A glutamate lies among methionines and phenylalanines on a largely helical face of CheX, a chemotaxis protein from Oceanobacillus and the target of this 65-residue minibinder.

Target: MVLTKEERNRSVVFLLNGMNTSLKSIIPIQSEIAKPTLVGSSLSLHFGVLIGFTGDVKGKLILAGDPSVFGAIGEAMFGMAVEGEMLASFSGELGNMLAGNLSTTIIQNGIKTDITAPTIMQGSTALSGYEKALQLSVVFEKIGKLDIYLLLD

Starting binder: MKVTLRFKGGYITLEIKYRNKGLERYNILKLRFPATEEGLKEILRVIKFMEKFYPLEKLEIYFED

Predicted starting complex, target first:
């Protein structure tokens, strides 16, 4: 189903509102969530997770941050050190949980979507091929920052 | 969610197969722990945390020496 311009804008609003709730629900760390900002047609990261949205809403959710931030999030969630190979696997599943929770919210509003398998990005990575991305910066108390990018088609 | 524990060679592999509500894709969280009291406690913490979001449907335990 092809979304109208108005339906797409509502989907973005629901995604942004839902992201705040999902972050607070899933990640058991006190956080301060900045207002969404619009960023240009290219973004760079050194470690991150990409989850695709398919169906009526097409796009990408990207979590970007220092590996130590992902590790600390994993430790808070599971009560154990998250390092090495486990870090990449955990980071992907964190993306799955966040993207999936958001998609469930969208589905409840009559928009059909699903998510793709996570892609782990390690090393200096530049992403392009989109006009604009919405950025949501999340600062976790005593841990660091996680940047969340939403690229909708 | 469906949980599988596999005891092998002094280790326990925890596998949690889960699906986000309303989506078709299944995801798998796979972690390895030492087969010790502390390892088991960590496994239970992971299961308890995940159960908050994905109700437990099945638990299987295998011993593979």
């Amino acid at each position: 189903m092809v979304l109208t311009k108005e339906e797409r804008n509502r989907s973005v609003v629901f995604l942004l509102n839902g992201m705040n709730t999902s972050l607070k629900s899933i990640i058991p760390i006190q956080s301060e969530i900045a207002k969404p900002t619009l960023v240009g047609s290219s973004l760079s990261l050194h470690f991150g997770v990409l989850i695709g949205f398919t169906g009526d809403v097409k796009g990408k959710l990207i979590l970007a941050g220092d590996p130590s931030v992902f590790g600390a999030i994993g430790e808070a969630m599971f009560g154990m050190a998250v390092e090495g190979e486990m870090l990449a696997s955990f980071s992907g599943e964190l993306g799955n949980m966040l993207a999936g929770n958001l998609s469930t919210t969208i589905i409840q509003n009559g928009i059909k979507t699903d998510i793709t398998a996570p892609t782990i990005m390690q090393g200096s990575t530049a992403l392009s091929g989109y006009e604009k991305a919405l950025q949501l910066s999340v600062v976790f108390e005593k841990i660091g920052k996680l940047d969340i990018y939403l690229l909708l088609d | 969610m469906k949980v599988t524990l596999r005891f092998k060679g002094g280790y326990i592999t925890l596998e949690i197969k889960y699906r986000n509500k309303g989506l078709e894709r299944y995801n798998i969280l796979k972690l390895r722990f030492p087969a010790t009291e502390e390892g088991l406690k960590e496994i239970l913490r992971v299961i308890k945390f995940m159960e908050k979001f994905y109700p437990l449907e099945k638990l299987e335990i295998y011993f593979e020496d």

Every binding verdict here rests on computed structures, and nothing is measured. Each candidate makes substitutions in the best design so far and is compared with it.

## Candidate 1

Q: Binder Y18, on strand 2, hydrogen-bonds to target E93 and lies against E93 and M97. With Y to Q at position 18, which way does predicted binding move?

A: Downward, and no reliable pose emerges. Glutamine can hydrogen-bond, but probably lacks the ring's reach and packing surface.

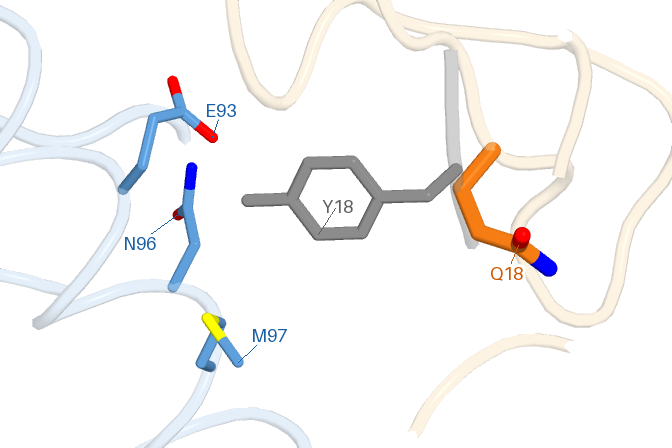
Y to Q at position 18, overlaid on the earlier pose near target E93 and M97, with the old side chain gray, the new orange and target residues blue. These views use one predicted model apiece and draw its polar contacts as dashes; some don't hold up in repeat predictions, and the text doesn't count them.

## Candidate 2

Q: Binder loop residue R25 rests on target I115, T116 and A117. Does R to W at position 25 make a better or worse predicted binder?

A: A worse one, with uncertain placement. A rigid indole may fit this stretch less well than flexible arginine.

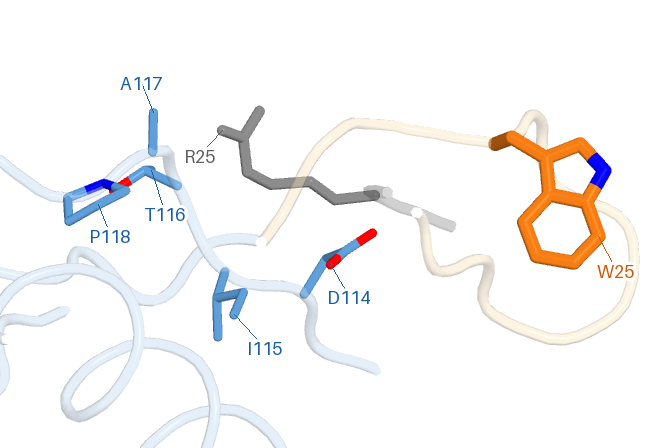
R to W at position 25, overlaid on the earlier pose near target I115, T116 and A117.

## Candidate 3

Q: On the binder's helix, E42 touches target M80, and V46 touches F78 and M80. With E to R at position 42 and V to Y at position 46, is binding predicted to weaken?

A: Yes, and the pose is unresolved. Tyrosine may crowd valine's space, though either substitution could be responsible.

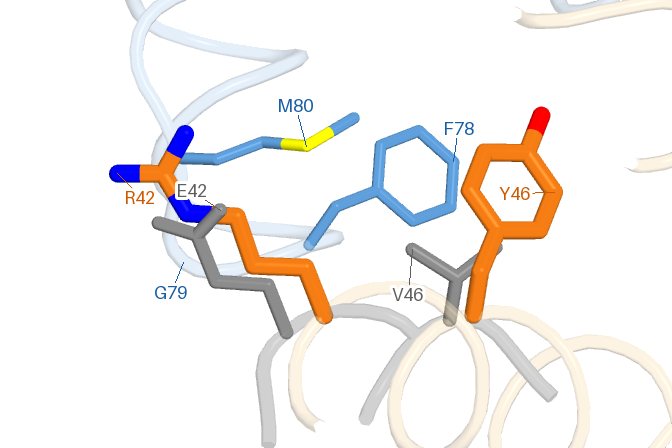
E to R at position 42 and V to Y at position 46, near target F78 and M80.

## Candidate 4

Q: Binder loop residue N20 meets target G100, while helix residue M50 meets target F78 and M97. Where do N to Y at position 20 and M to R at position 50 take predicted binding?

A: Downward, with no dependable pose. A charge beside those greasy residues may be costly, as may tyrosine's bulk.

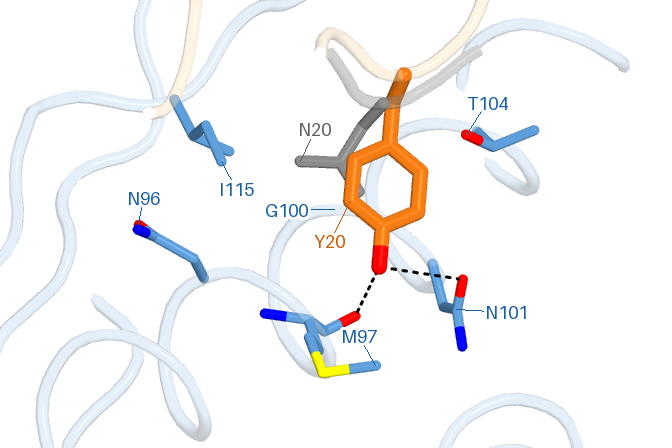
N to Y at position 20, near target G100.

## Candidate 5

Q: In the binder's loops, E24 makes a backbone hydrogen bond to the like-charged target D114, and Y54 touches target M97. Do E to N at position 24 and Y to W at position 54 help or hurt predicted binding?

A: They hurt, leaving the pose uncertain. Any relief of repulsion is apparently outweighed, perhaps by tryptophan's size.

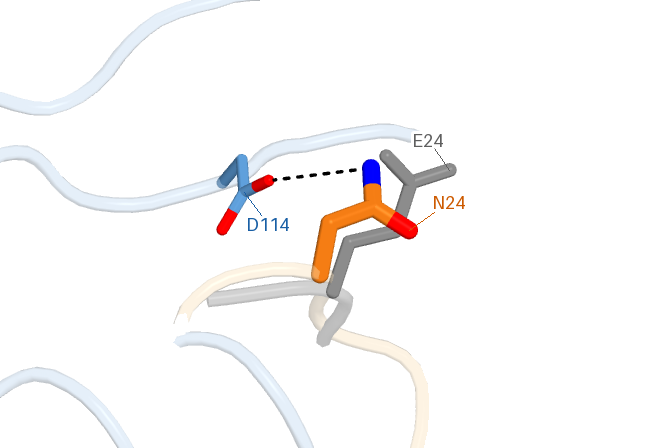
E to N at position 24, near target D114.

## Candidate 6

Q: Binder N20 still touches target G100, and binder M50 touches target F78 and M97. With N to H at position 20 and M to H at position 50, is the design expected to bind less well?

A: No, far better, and both substitutions carry forward. Binder H20 covers target M97 and G100, while H50 keeps the F78 contact and hydrogen-bonds to E93. Nearby, binder L29 trades target F78 for S89. Compact polar rings plausibly suit this mixed surface, but neither can be credited alone.

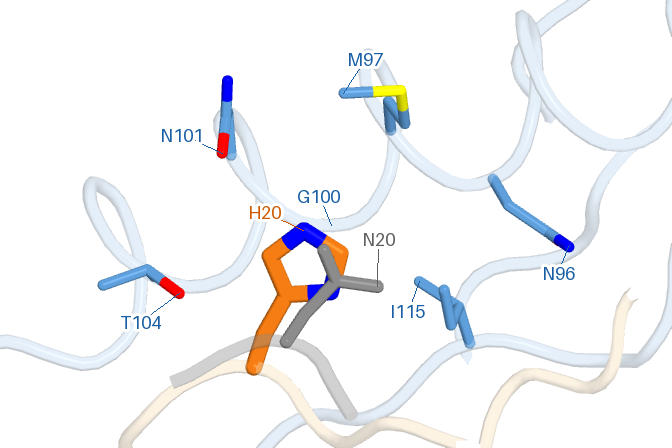
N to H at position 20, near target M97 and G100.

## Candidate 7

Q: Binder N27, on strand 3, touches target N96, and binder H50 engages target F78 and E93. How does predicted binding respond to N to H at position 27 and H to R at position 50?

A: It deteriorates sharply. Binder H27 adds target I115, and R50 forms a salt bridge with E93 but leaves F78. Both candidates carrying R50 lose ground, suggesting that charge cannot replace packing here, although neither isolates it.

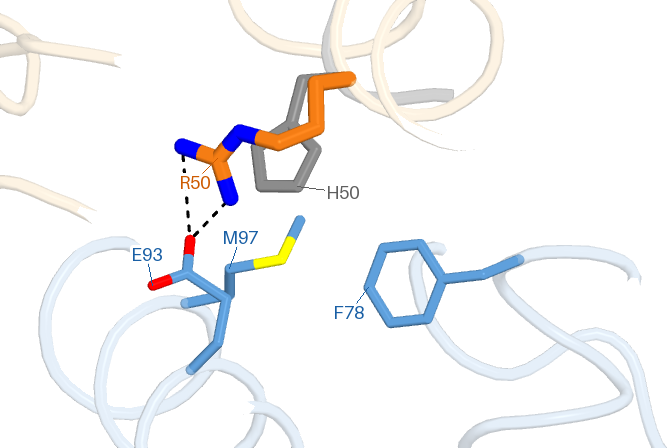
H to R at position 50, near target F78 and E93.

## Candidate 8

Q: Binder L29, on strand 3, lies against target S89 and E93. Is the predicted binder better or worse with L to K at position 29?

A: Much worse. Lysine hydrogen-bonds to target S89 and still touches E93, but binder F49 and F53 lose target I26 and S25, respectively. The new bonds probably fail to repay partly burying a charge.

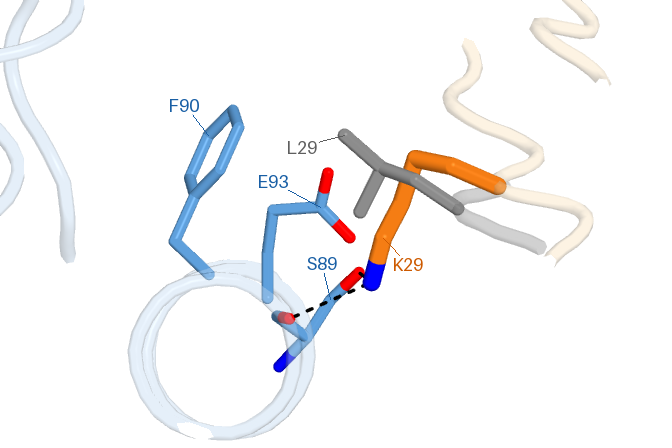
L to K at position 29, near target S89 and E93.

## Candidate 9

Q: Binder loop residue L23 nestles among target S103, I107, D114 and I115, and binder Y54 touches target M97. Do L to Q at position 23 and Y to H at position 54 weaken predicted binding?

A: Yes. Binder Q23 retains only target D114 and I115, and H54 has no lasting contact. Lost hydrophobic packing at either position could explain it.

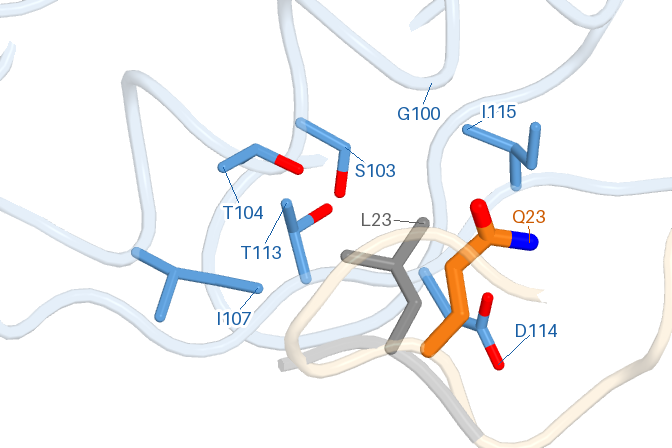
L to Q at position 23, near target S103, I107, D114 and I115.

## Candidate 10

Q: Binder F33, on strand 3, sits against target M80 and M86. Which way does F to Y at position 33 shift predicted binding?

A: Steeply downward. Tyrosine touches both methionines, so its own contacts do not explain the drop. Binder R45 loses target F78 and G79, and binder F49 loses I26, hinting that the hydroxyl shifts the fit.

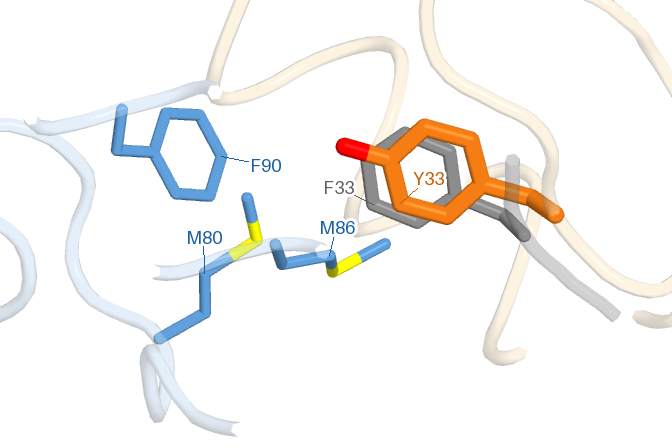
F to Y at position 33, near target M80 and M86.

## Candidate 11

Q: Binder E24 bonds through its backbone to target D114, and binder L29 touches target S89 and E93. Do E to S at position 24 and L to R at position 29 give a better or worse predicted binder?

A: A far worse one, without a trustworthy pose. Arginine may share lysine's difficulty at 29, though serine could contribute.

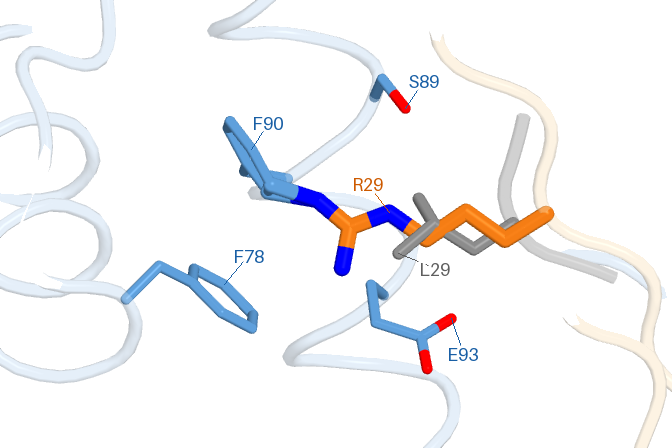
L to R at position 29, near target S89 and E93.

## Candidate 12

Q: Binder L29 remains against target S89 and E93. With L to F at position 29, is binding expected to suffer?

A: No, it improves, and the substitution is kept. Phenylalanine retains both contacts and reaches target F78 and F90. Binder K30 gains a backbone hydrogen bond to target S89, and binder L31 regains M86. The ring likely fills an aromatic recess that leucine underfills and charged side chains suit poorly.

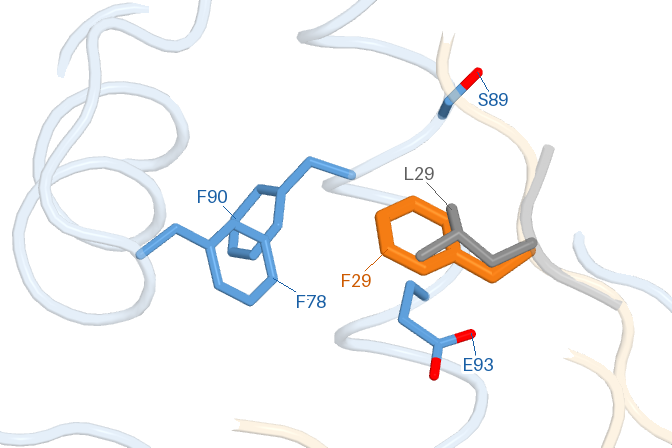
L to F at position 29, near target F78, S89, F90 and E93.

## Candidate 13

Q: Binder R25 now hydrogen-bonds to target D114 and I115 and touches T116, while binder V46 touches target F78 and M80. What happens to predicted binding with R to Y at position 25 and V to Y at position 46?

A: It falls a long way. Binder Y25 lies along target I115 to A117 but loses the bond to I115's backbone. Binder Y46 keeps valine's partners, yet binder F29 loses target F78 and F90. Either ring might disturb the seating.

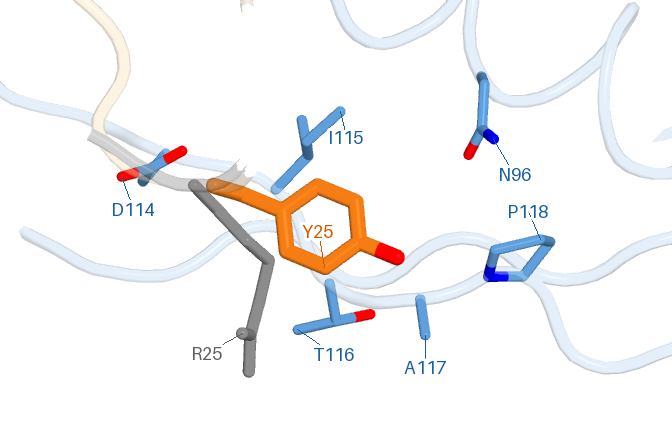
R to Y at position 25, near target D114, I115, T116 and A117.

## Candidate 14

Q: Binder E42 touches target M80, and binder Y54 touches target M97. Is the predicted binder better or worse after E to F at position 42 and Y to L at position 54?

A: Considerably worse. Binder F42 spreads over target F78, M80, V82 and M86, but L54 loses steady contact. Binder F29 also leaves target F78, and binder R32 loses its salt bridge to target E85. The added packing may displace more useful contacts.

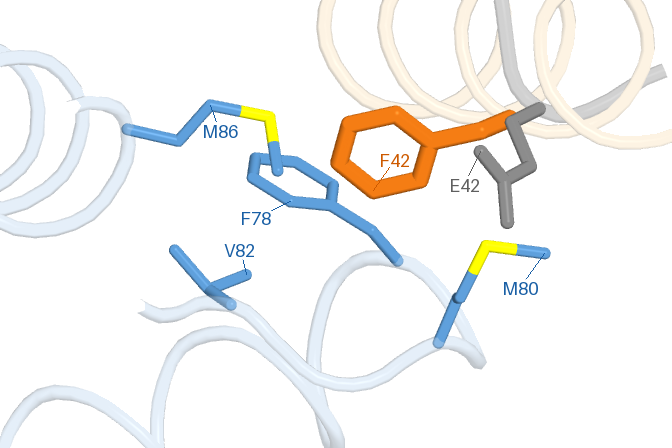
E to F at position 42, near target F78, M80, V82 and M86.

## Candidate 15

Q: Binder F33 touches target M80 and M86, while binder helix residue F49 spans target I26, M77, F78 and M97. Do F to I at position 33 and F to L at position 49 lower predicted binding?

A: Yes, greatly. Binder I33 keeps only target M80, and L49 only M77 and F78. The smaller side chains probably cover too little hydrophobic surface, though their effects cannot be separated.

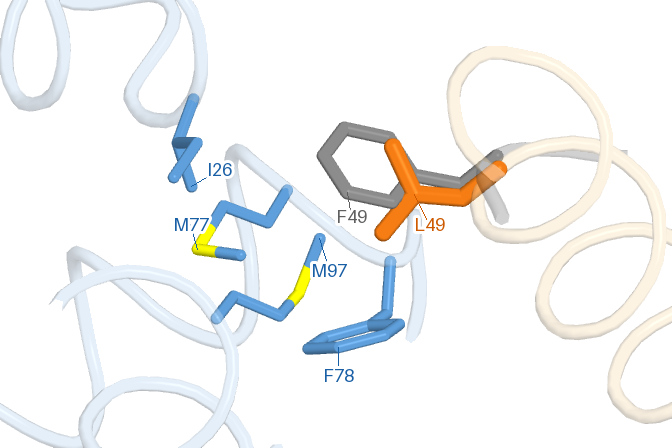
F to L at position 49, near target I26, M77, F78 and M97.

## Candidate 16

Q: Binder E24 has its backbone bond to target D114, and binder E42 touches target M80. Which way does predicted binding go with E to D at position 24 and E to K at position 42?

A: It stays about level, and neither substitution is kept. Both contacts persist, although binder D24 brings its charge near target D114. Backbone bonding and side-chain packing may depend little on these residues' identities.

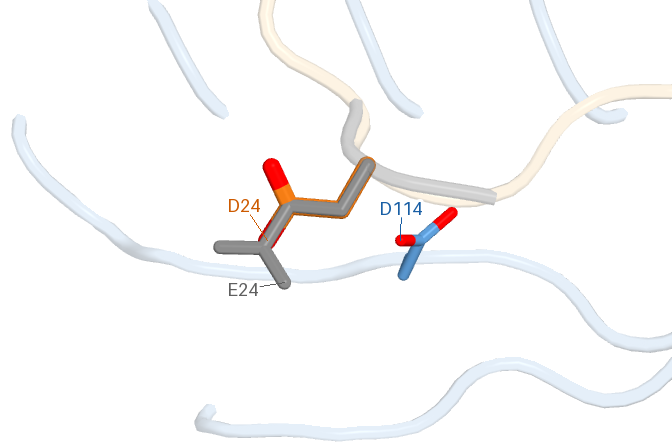
E to D at position 24, near target D114.

## What the target wants

Candidate 12 is the best overall, carrying H20, F29 and H50. It has a confidently modelled interface and is predicted to bind far better than the start.

Final binder: MKVTLRFKGGYITLEIKYRHKGLERYNIFKLRFPATEEGLKEILRVIKFHEKFYPLEKLEIYFED

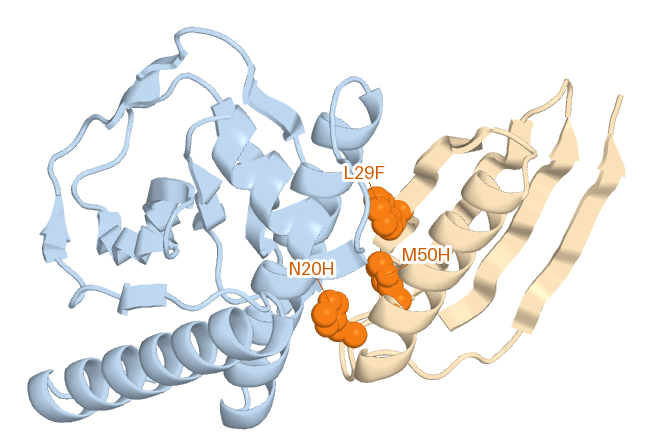
The final complex, with the target pale blue, the binder pale orange and the substituted side chains as orange spheres.

The predictions favor aromatic cover for the target's hydrophobic patch: binder F29 against F78 and F90, F33 against M80 and M86, and F49 and F53 against I26 and M97. Around target E93, they favor rings that hydrogen-bond, namely binder Y18 and H50, with H50 supported only in combination with H20 beside target G100.

At the edge, they favor keeping binder L23 against target I107 and I115, the loop's hydrogen bonds to D114 and I115, and binder Y54 on target M97. A compact binder V46 also appears preferable, although the evidence at 23, 46 and 54 comes from paired substitutions.

They disfavor positive charge at binder position 29 and probably 50, large rings at 25, glutamine at 18 and an added hydroxyl at 33. A new salt bridge or extra contact is no guarantee of better predicted binding when packing is lost elsewhere.